# Designing a minibinder for a DNA repair methyltransferase

A loop tryptophan, in the company of two leucines, two histidines and several basic side chains, marks this site on methylated-DNA-protein-cysteine methyltransferase from Desulfovibrionaceae. Its designed partner is a 68-residue minibinder. Every structure and outcome here is computed, and none has been confirmed by experiment.

Target sequence: MPRFRSLKTQLRALLASAEWEKHLDDIVALPGKGAVGPLLSFLLLGGEAKWRAVVALGRVVARIADANMEDARIIMRRLMWHMNEESGNIGWGIPEAFGEILACHPRLADEYHRILVSYVRETGKDDNYCDHAPLRRGVYWAIGRLAQERPHLPGFVETAVPALLAGLADCDLPARGTAAWSLGVLAAPGALPALRELRTCDAPVEHFERGRVLLCTVGELAQCAAQRIETQCLPPTGNATPDADAKGTAA

Starting binder: MELSEKERKRAEREELRAKIVELMKKQAAATPTPEGYKAFLKSLTPEEKKLRKKFPWLFFDEGDEEDD

A model of the two together, with the target as the first chain:
Amino acid sequence: MPRFRSLKTQLRALLASAEWEKHLDDIVALPGKGAVGPLLSFLLLGGEAKWRAVVALGRVVARIADANMEDARIIMRRLMWHMNEESGNIGWGIPEAFGEILACHPRLADEYHRILVSYVRETGKDDNYCDHAPLRRGVYWAIGRLAQERPHLPGFVETAVPALLAGLADCDLPARGTAAWSLGVLAAPGALPALRELRTCDAPVEHFERGRVLLCTVGELAQCAAQRIETQCLPPTGNATPDADAKGTAA
Amino acid sequence: MELSEKERKRAEREELRAKIVELMKKQAAATPTPEGYKAFLKSLTPEEKKLRKKFPWLFFDEGDEEDD
């Protein structure tokens, strides 16, 4: 029977508030590991509740890791169990939380980034590939989120880029959009042909960036990713513009 | 695994997830009061009771006491 002033009830109210980002400091300051269970349970609610819980989990587990790294490893093993097919694979939001935690904590990123990428790498018999599209969609996002903070992790780009490229042809249309966004973050020029082909795809994608839930199309995410890669990886075309629409390097 | 089996398995998981999310929402709506929570427990079908037992981490916290 739930306690009516339980931590779960308090956390739900804090994350539902218009001032939820200010409340993150209060949530992170809570002692111990008690916030982890409630936050994990909010992931299945979807929408803003899910994504705010993802952000909170990154901060909370990073704080736990700073105090006792083994406690954080136990939490990471719990996330990996939820990615296991035998768990029922109903953990929508688990891979997003996985990625946010790695983005927030460099030692956890060092230890677990290969496992994260393994969920979208098809390597044959006994691989770790996630067959359930909603979870795979979250893994693609998580890879992009990790790349924002730690693009130089050993072996990360080399394994993530081929997996994300395969994701541009995923049978799940929203997964294509999420993989496209992550290829833009990784600045992978080999993705440009496939990204350009996706620009006309009107399939909706729920995307999360900069504290906001955004409803995009696959085509919009692919176009933005292509533009990002072109700006970072290709030299300017030589146009000099007086209207300052290009702040690129004049190499 | 054959393509039709993968499609069937995906549909089953999506249906299961929808049932679980709906049950989580019902519990959350009832939780503010002990009276609402007790009525919620009485409303549970056998299937919903099994779901709560199979996925206890979604319905119970460390500080929760056992249901009556």
């Amino acid at each position: 029977m739930p306690r009516f002033r339980s931590l779960k009830t308090q956390l739900r109210a804090l994350l539902a508030s218009a001032e939820w980002e200010k409340h993150l400091d209060d949530i992170v300051a809570l002692p111990g590991k008690g916030a982890v269970g409630p936050l994990l349970s909010f992931l299945l609610l979807g929408g803003e509740a899910k994504w705010r819980a993802v952000v909170a989990l990154g901060r909370v587990v990073a704080r736990i890791a700073d105090a006792n790294m083994e406690d954080a490893r136990i939490i990471m093993r719990r996330l990996m169990w939820h990615m296991n097919e035998e768990s029922g694979n109903i953990g929508w939001g688990i891979p997003e939380a996985f990625g946010e935690i790695l983005a927030c904590h460099p030692r956890l990123a060092d230890e677990y980034h290969r496992i994260l990428v393994s969920y979208v790498r098809e390597t044959g018999k006994d691989d770790n590939y996630c067959d359930h599209a909603p979870l795979r969609r979250g893994v693609y996002w998580a890879i992009g989120r990790l790349a924002q903070e730690r693009p130089h992790l050993p072996g990360f780009v080399e394994t993530a880029v081929p997996a994300l490229l395969a994701g541009l042809a995923d049978c799940d249309l929203p997964a294509r959009g999420t993989a496209a966004w992550s290829l833009g973050v990784l600045a992978a020029p080999g993705a440009l042909p496939a990204l350009r082909e996706l620009r006309t795809c009107d399939a909706p994608v729920e995307h999360f960036e900069r504290g906001r839930v955004l409803l995009c199309t696959v085509g919009e995410l692919a176009q933005c990713a292509a533009q990002r890669i072109e700006t970072q990886c290709l030299p300017p075309t030589g146009n000099a513009t007086p209207d300052a629409d290009a702040k690129g390097t004049a190499a | 695994m054959e393509l039709s089996e993968k499609e069937r398995k995906r549909a089953e998981r999506e249906e299961l997830r929808a049932k679980i999310v709906e049950l989580m929402k019902k519990q959350a709506a009832a939780t503010p009061t002990p009276e609402g929570y007790k009525a919620f427990l009485k409303s549970l079908t056998p299937e919903e009771k099994k779901l709560r037992k199979k996925f206890p981490w979604l319905f119970f916290d460390e500080g929760d006491e056992e249901d009556d």

Each round makes two substitutions in the incumbent, the best design so far. Substituted residues belong to the binder, and the residues they touch belong to the target.

Round 1. What do W57F and L58P do to a binder loop? W57 rests on H82, while L58 lies against S41 and L44 and hydrogen-bonds to K8 through its backbone. Prediction: computed binding goes down sharply, with no reliable placement of the binder. A smaller ring may cover H82 less well, and proline may distort the loop.

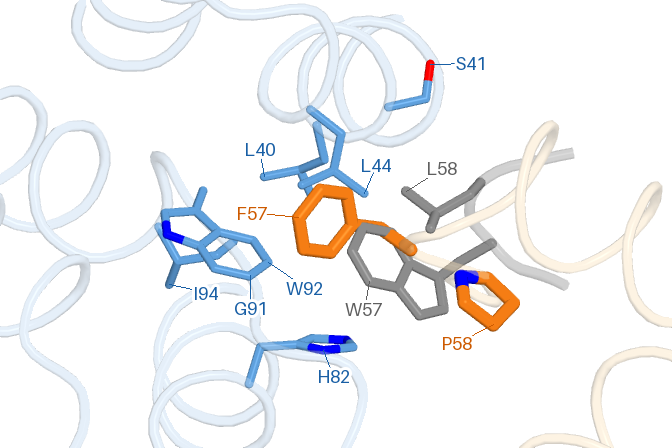
W57F and L58P near target S41, L44 and H82, with old side chains gray, new ones orange and target residues blue. Throughout, dashed lines are the polar contacts of just the one model drawn; some don't hold up in repeat predictions, and the text doesn't count them.

Round 2. How do K9L and L16R fare in the first helix? K9 forms a salt bridge with E85, and L16 touches I90. Prediction: the pair is harmful in the model, and the pose becomes uncertain. Losing a charge pair or putting a charge against nonpolar I90 could be responsible.

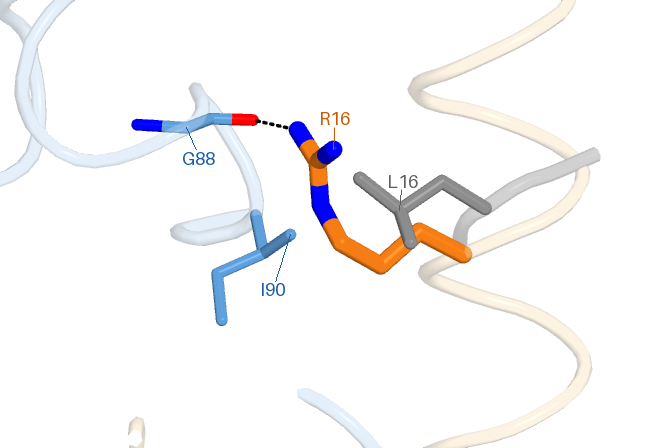
L16R beside target G88 and I90.

Round 3. What happens with two new tryptophans, Y37W and D61W? Y37, in the second helix, touches M1 and P2, and loop residue D61 lies against K8. Prediction: computed binding goes down. The new contacts are unclear, but the rings may be too bulky, and a negative charge beside K8 is lost.

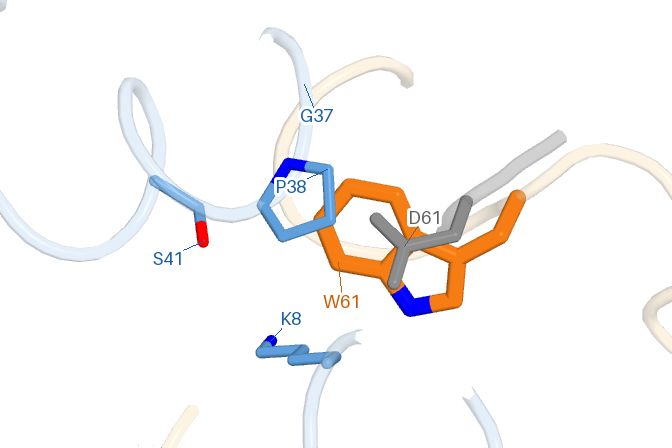
D61W with target K8, P38 and S41.

Round 4. Do E14R and F59Y matter? E14 in the first helix only grazes P134, and loop residue F59 just reaches K8. Prediction: together they are expected to be very harmful, and no dependable pose emerges. Such light contacts do not explain so large a loss.

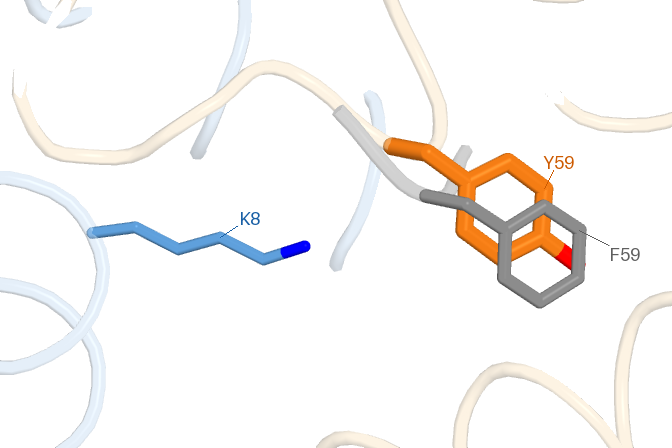
F59Y next to target K8.

Round 5. What about exchanging acids in the tail, with E65D and D67E? Both original residues hydrogen-bond to the backbone of M1. Prediction: the exchange is harmless in the model, and the incumbent stays. Neither new residue holds a steady contact, suggesting that those bonds contribute little.

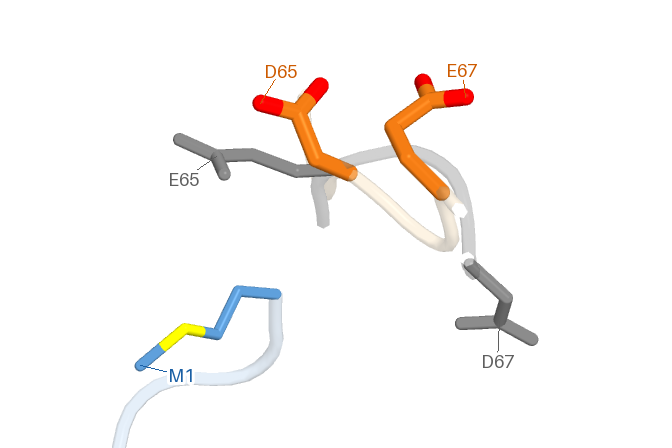
E65D and D67E with target M1.

Round 6. How does the interface take R17K and F55N? R17 in the first helix lies against W92, and loop residue F55 against I90. Prediction: computed binding goes down, leaving the binder's position in doubt. Lysine lacks arginine's flat group for stacking on tryptophan, and asparagine offers I90 little nonpolar surface; either could matter.

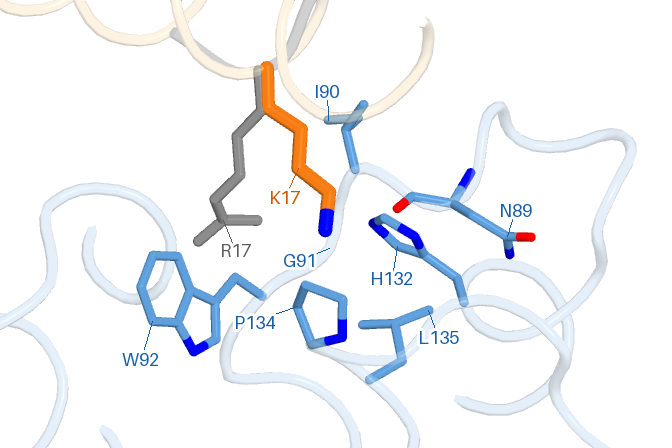
R17K laid onto the incumbent's pose, near target I90, W92 and H132.

Round 7. What do T31M and P32M change where the first helix ends? T31 touches P2 and F4, while P32 has no lasting partner. Prediction: the pair is expected to be harmful. No trustworthy pose shows why, though methionine might crowd position 31, or removing proline might loosen the turn.

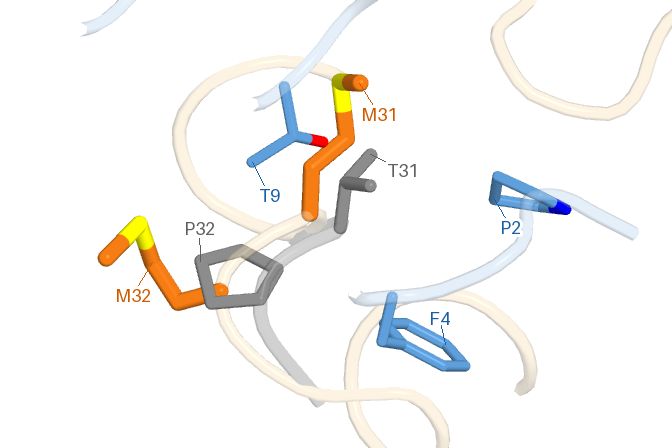
T31M and P32M overlaid on the incumbent's pose, with target P2, F4 and T9.

Round 8. What if E14R comes with V21L? E14 brushes P134, and V21, further along the helix, meets L44. Prediction: computed binding goes down steeply, and the binder cannot be placed with confidence. Leucine may overfill the space at L44, but E14R, shared with round 4, is also a suspect.

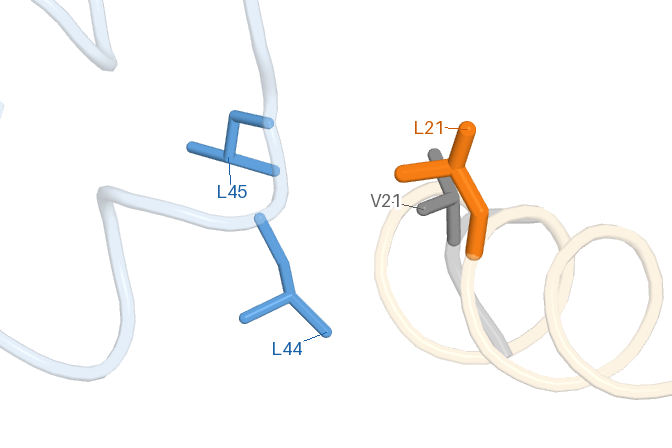
V21L laid onto the incumbent's pose, beside target L44 and L45.

Round 9. How do the branched side chains of R17I and T33V fare? R17 leans on W92, and loop residue T33 makes no regular contact. Prediction: they are harmful in the model, with the pose unresolved. Isoleucine may be too short to cover the tryptophan as arginine does.

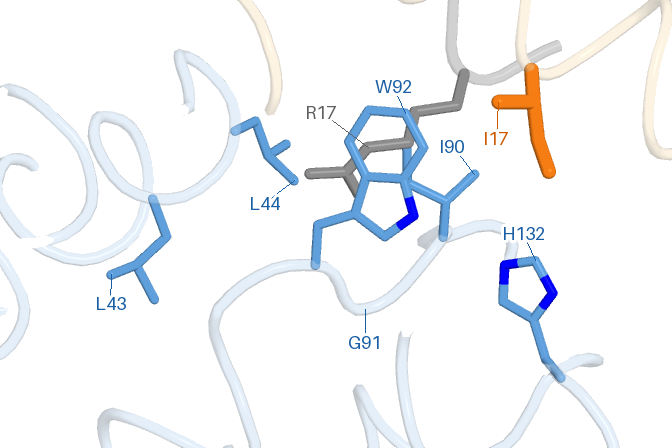
R17I among target L44, I90 and W92.

Round 10. What follows from R17M and Y37V? The old side chains touch W92 and the M1–P2 stretch, respectively. Prediction: computed binding goes far down, without a credible pose. A third loss involving R17 suggests that arginine suits W92, although no round changes it alone.

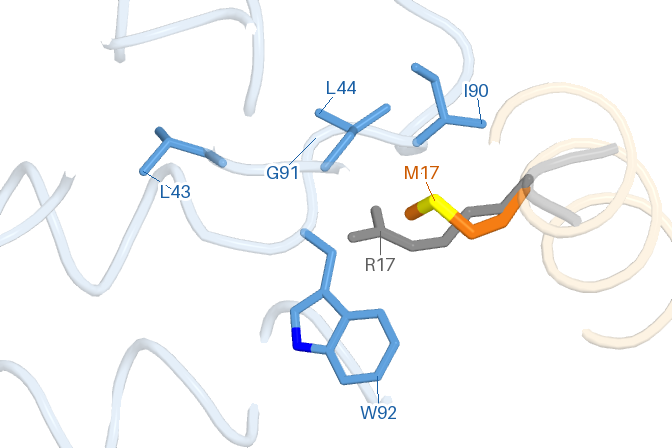
R17M superimposed on the incumbent's pose, near target L44 and W92.

Round 11. What do T31I and W57A do? T31 sits against P2 and F4, and W57 against H82. Prediction: the combination is expected to be harmful, and its placement is uncertain. As in round 1, losing the large ring at H82 is a plausible cause.

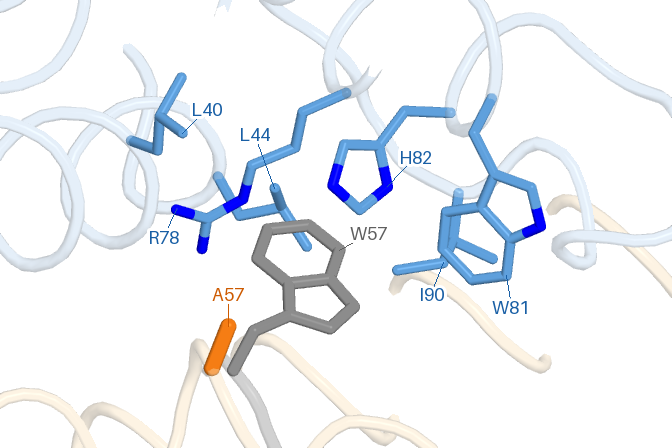
W57A laid onto the incumbent's pose, with target R78, W81 and H82.

Round 12. What happens when R10E and R13L replace two arginines in the first helix? R10 forms a salt bridge with D172 but lies near positively charged R137. R13 pairs with E85 and touches N89 and H132. Prediction: computed binding goes up, and this becomes the incumbent. E10 hydrogen-bonds to the backbone of A133, while L13 keeps the contacts with N89 and H132. Relief of repulsion near R137 may outweigh the lost salt bridges.

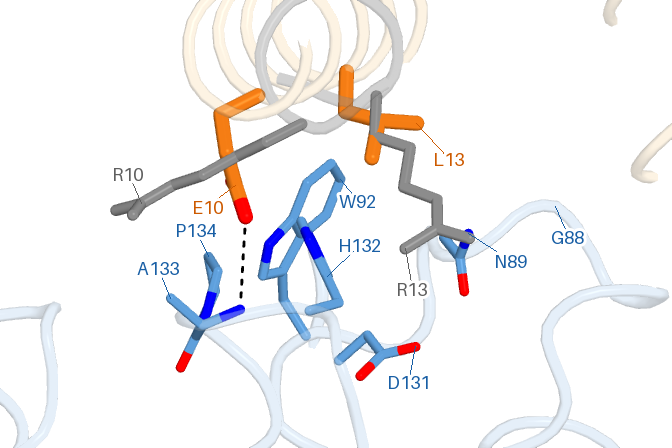
R10E and R13L with target N89, H132, A133 and P134.

Round 13. How about A28E and F60G? A28, late in the first helix, scarcely reaches R12, and loop residue F60 has no stable partner. Prediction: the pair is expected to be helpful, and both substitutions carry forward. E28 forms a salt bridge with R12, and G60 skims F4. The pose shifts: binder Y37 meets target R5, while binder P34 and D61 leave target F4 and K8. The new charge pair is a likely contributor, though glycine may also let the loop resettle.

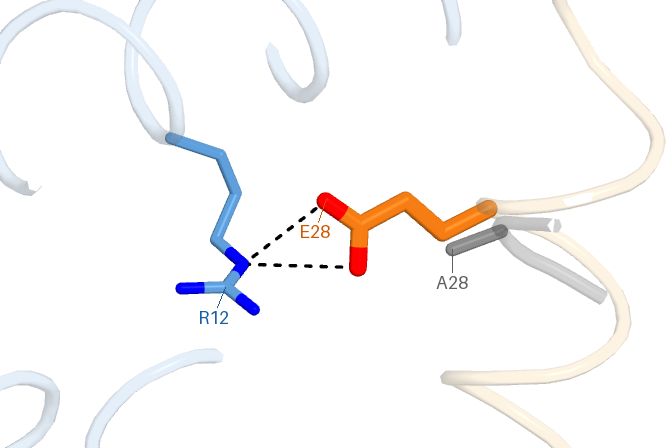
A28E beside target R12.

Round 14. What does trimming side chains with E10G and L13A do? In the incumbent, E10 bonds to the A133 backbone and touches P134, while L13 rests on W92 and H132. Prediction: computed binding is about unchanged, so the incumbent stays. G10 loses steady contact, and A13 touches I90. The gain in round 12 may therefore owe more to removing one or both arginines than to their replacements.

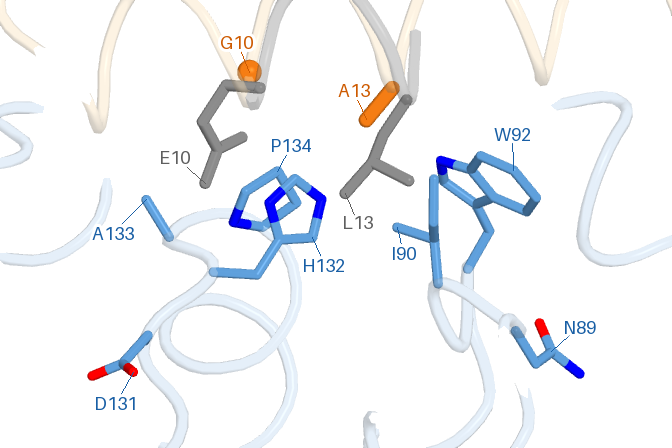
E10G and L13A near target I90, W92, H132 and A133.

Round 15. What comes of E28D and F55Y? E28 is salt-bridged to R12, and F55 lies on I90. Prediction: computed binding goes up, making this the incumbent. D28 forms salt bridges with both K8 and R12, whereas Y55 only brushes G88. Binder T31 gains contact with target M1, and binder L58 loses its backbone bond to K8. The shorter acid seems better placed between the two positive charges, though its effect cannot be separated from the tyrosine's.

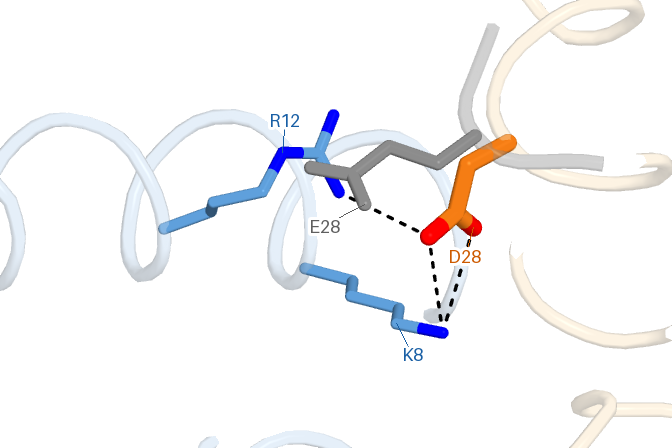
E28D with target K8 and R12.

The round 15 design is the best overall, with predicted binding far above that of the start. It carries R10E, R13L, A28D, F55Y and F60G.

Final binder: MELSEKERKEAELEELRAKIVELMKKQDAATPTPEGYKAFLKSLTPEEKKLRKKYPWLFGDEGDEEDD

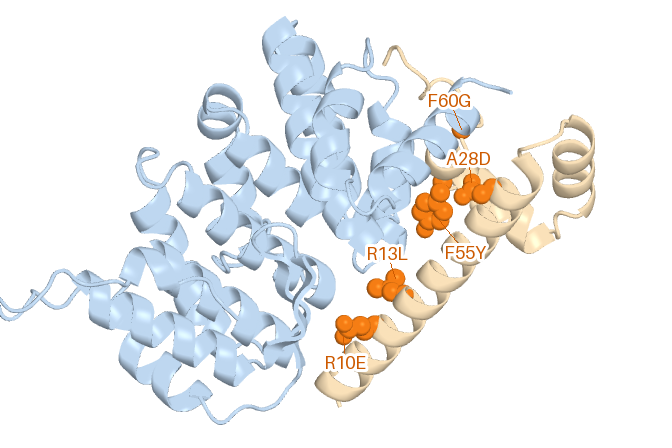
The final complex, with the target pale blue, the binder pale orange and side chains that differ from the start as orange spheres.

The predictions favor a nonpolar center flanked by matched charges. Binder I20, V21, M24 and L58 cover target L44, with V21 also reaching L45. Arginine appears preferred at binder position 17, where it lies on W92 and hydrogen-bonds to the L44 backbone, as does tryptophan at 57, against H82. The target's basic N-terminal helix suits acids: binder D28 pairs with K8 and R12, and binder E66 with R3. Nearby, binder Q27, T31 and Y37 gather around target R5.

Binder positions 10 and 13 accept glutamate and leucine or glycine and alanine, but the predictions disfavor the original arginine pair. With the caveat that every substitution has a partner, they also argue against replacing R17, shrinking W57, or introducing proline at 58 or arginine at 14 or 16.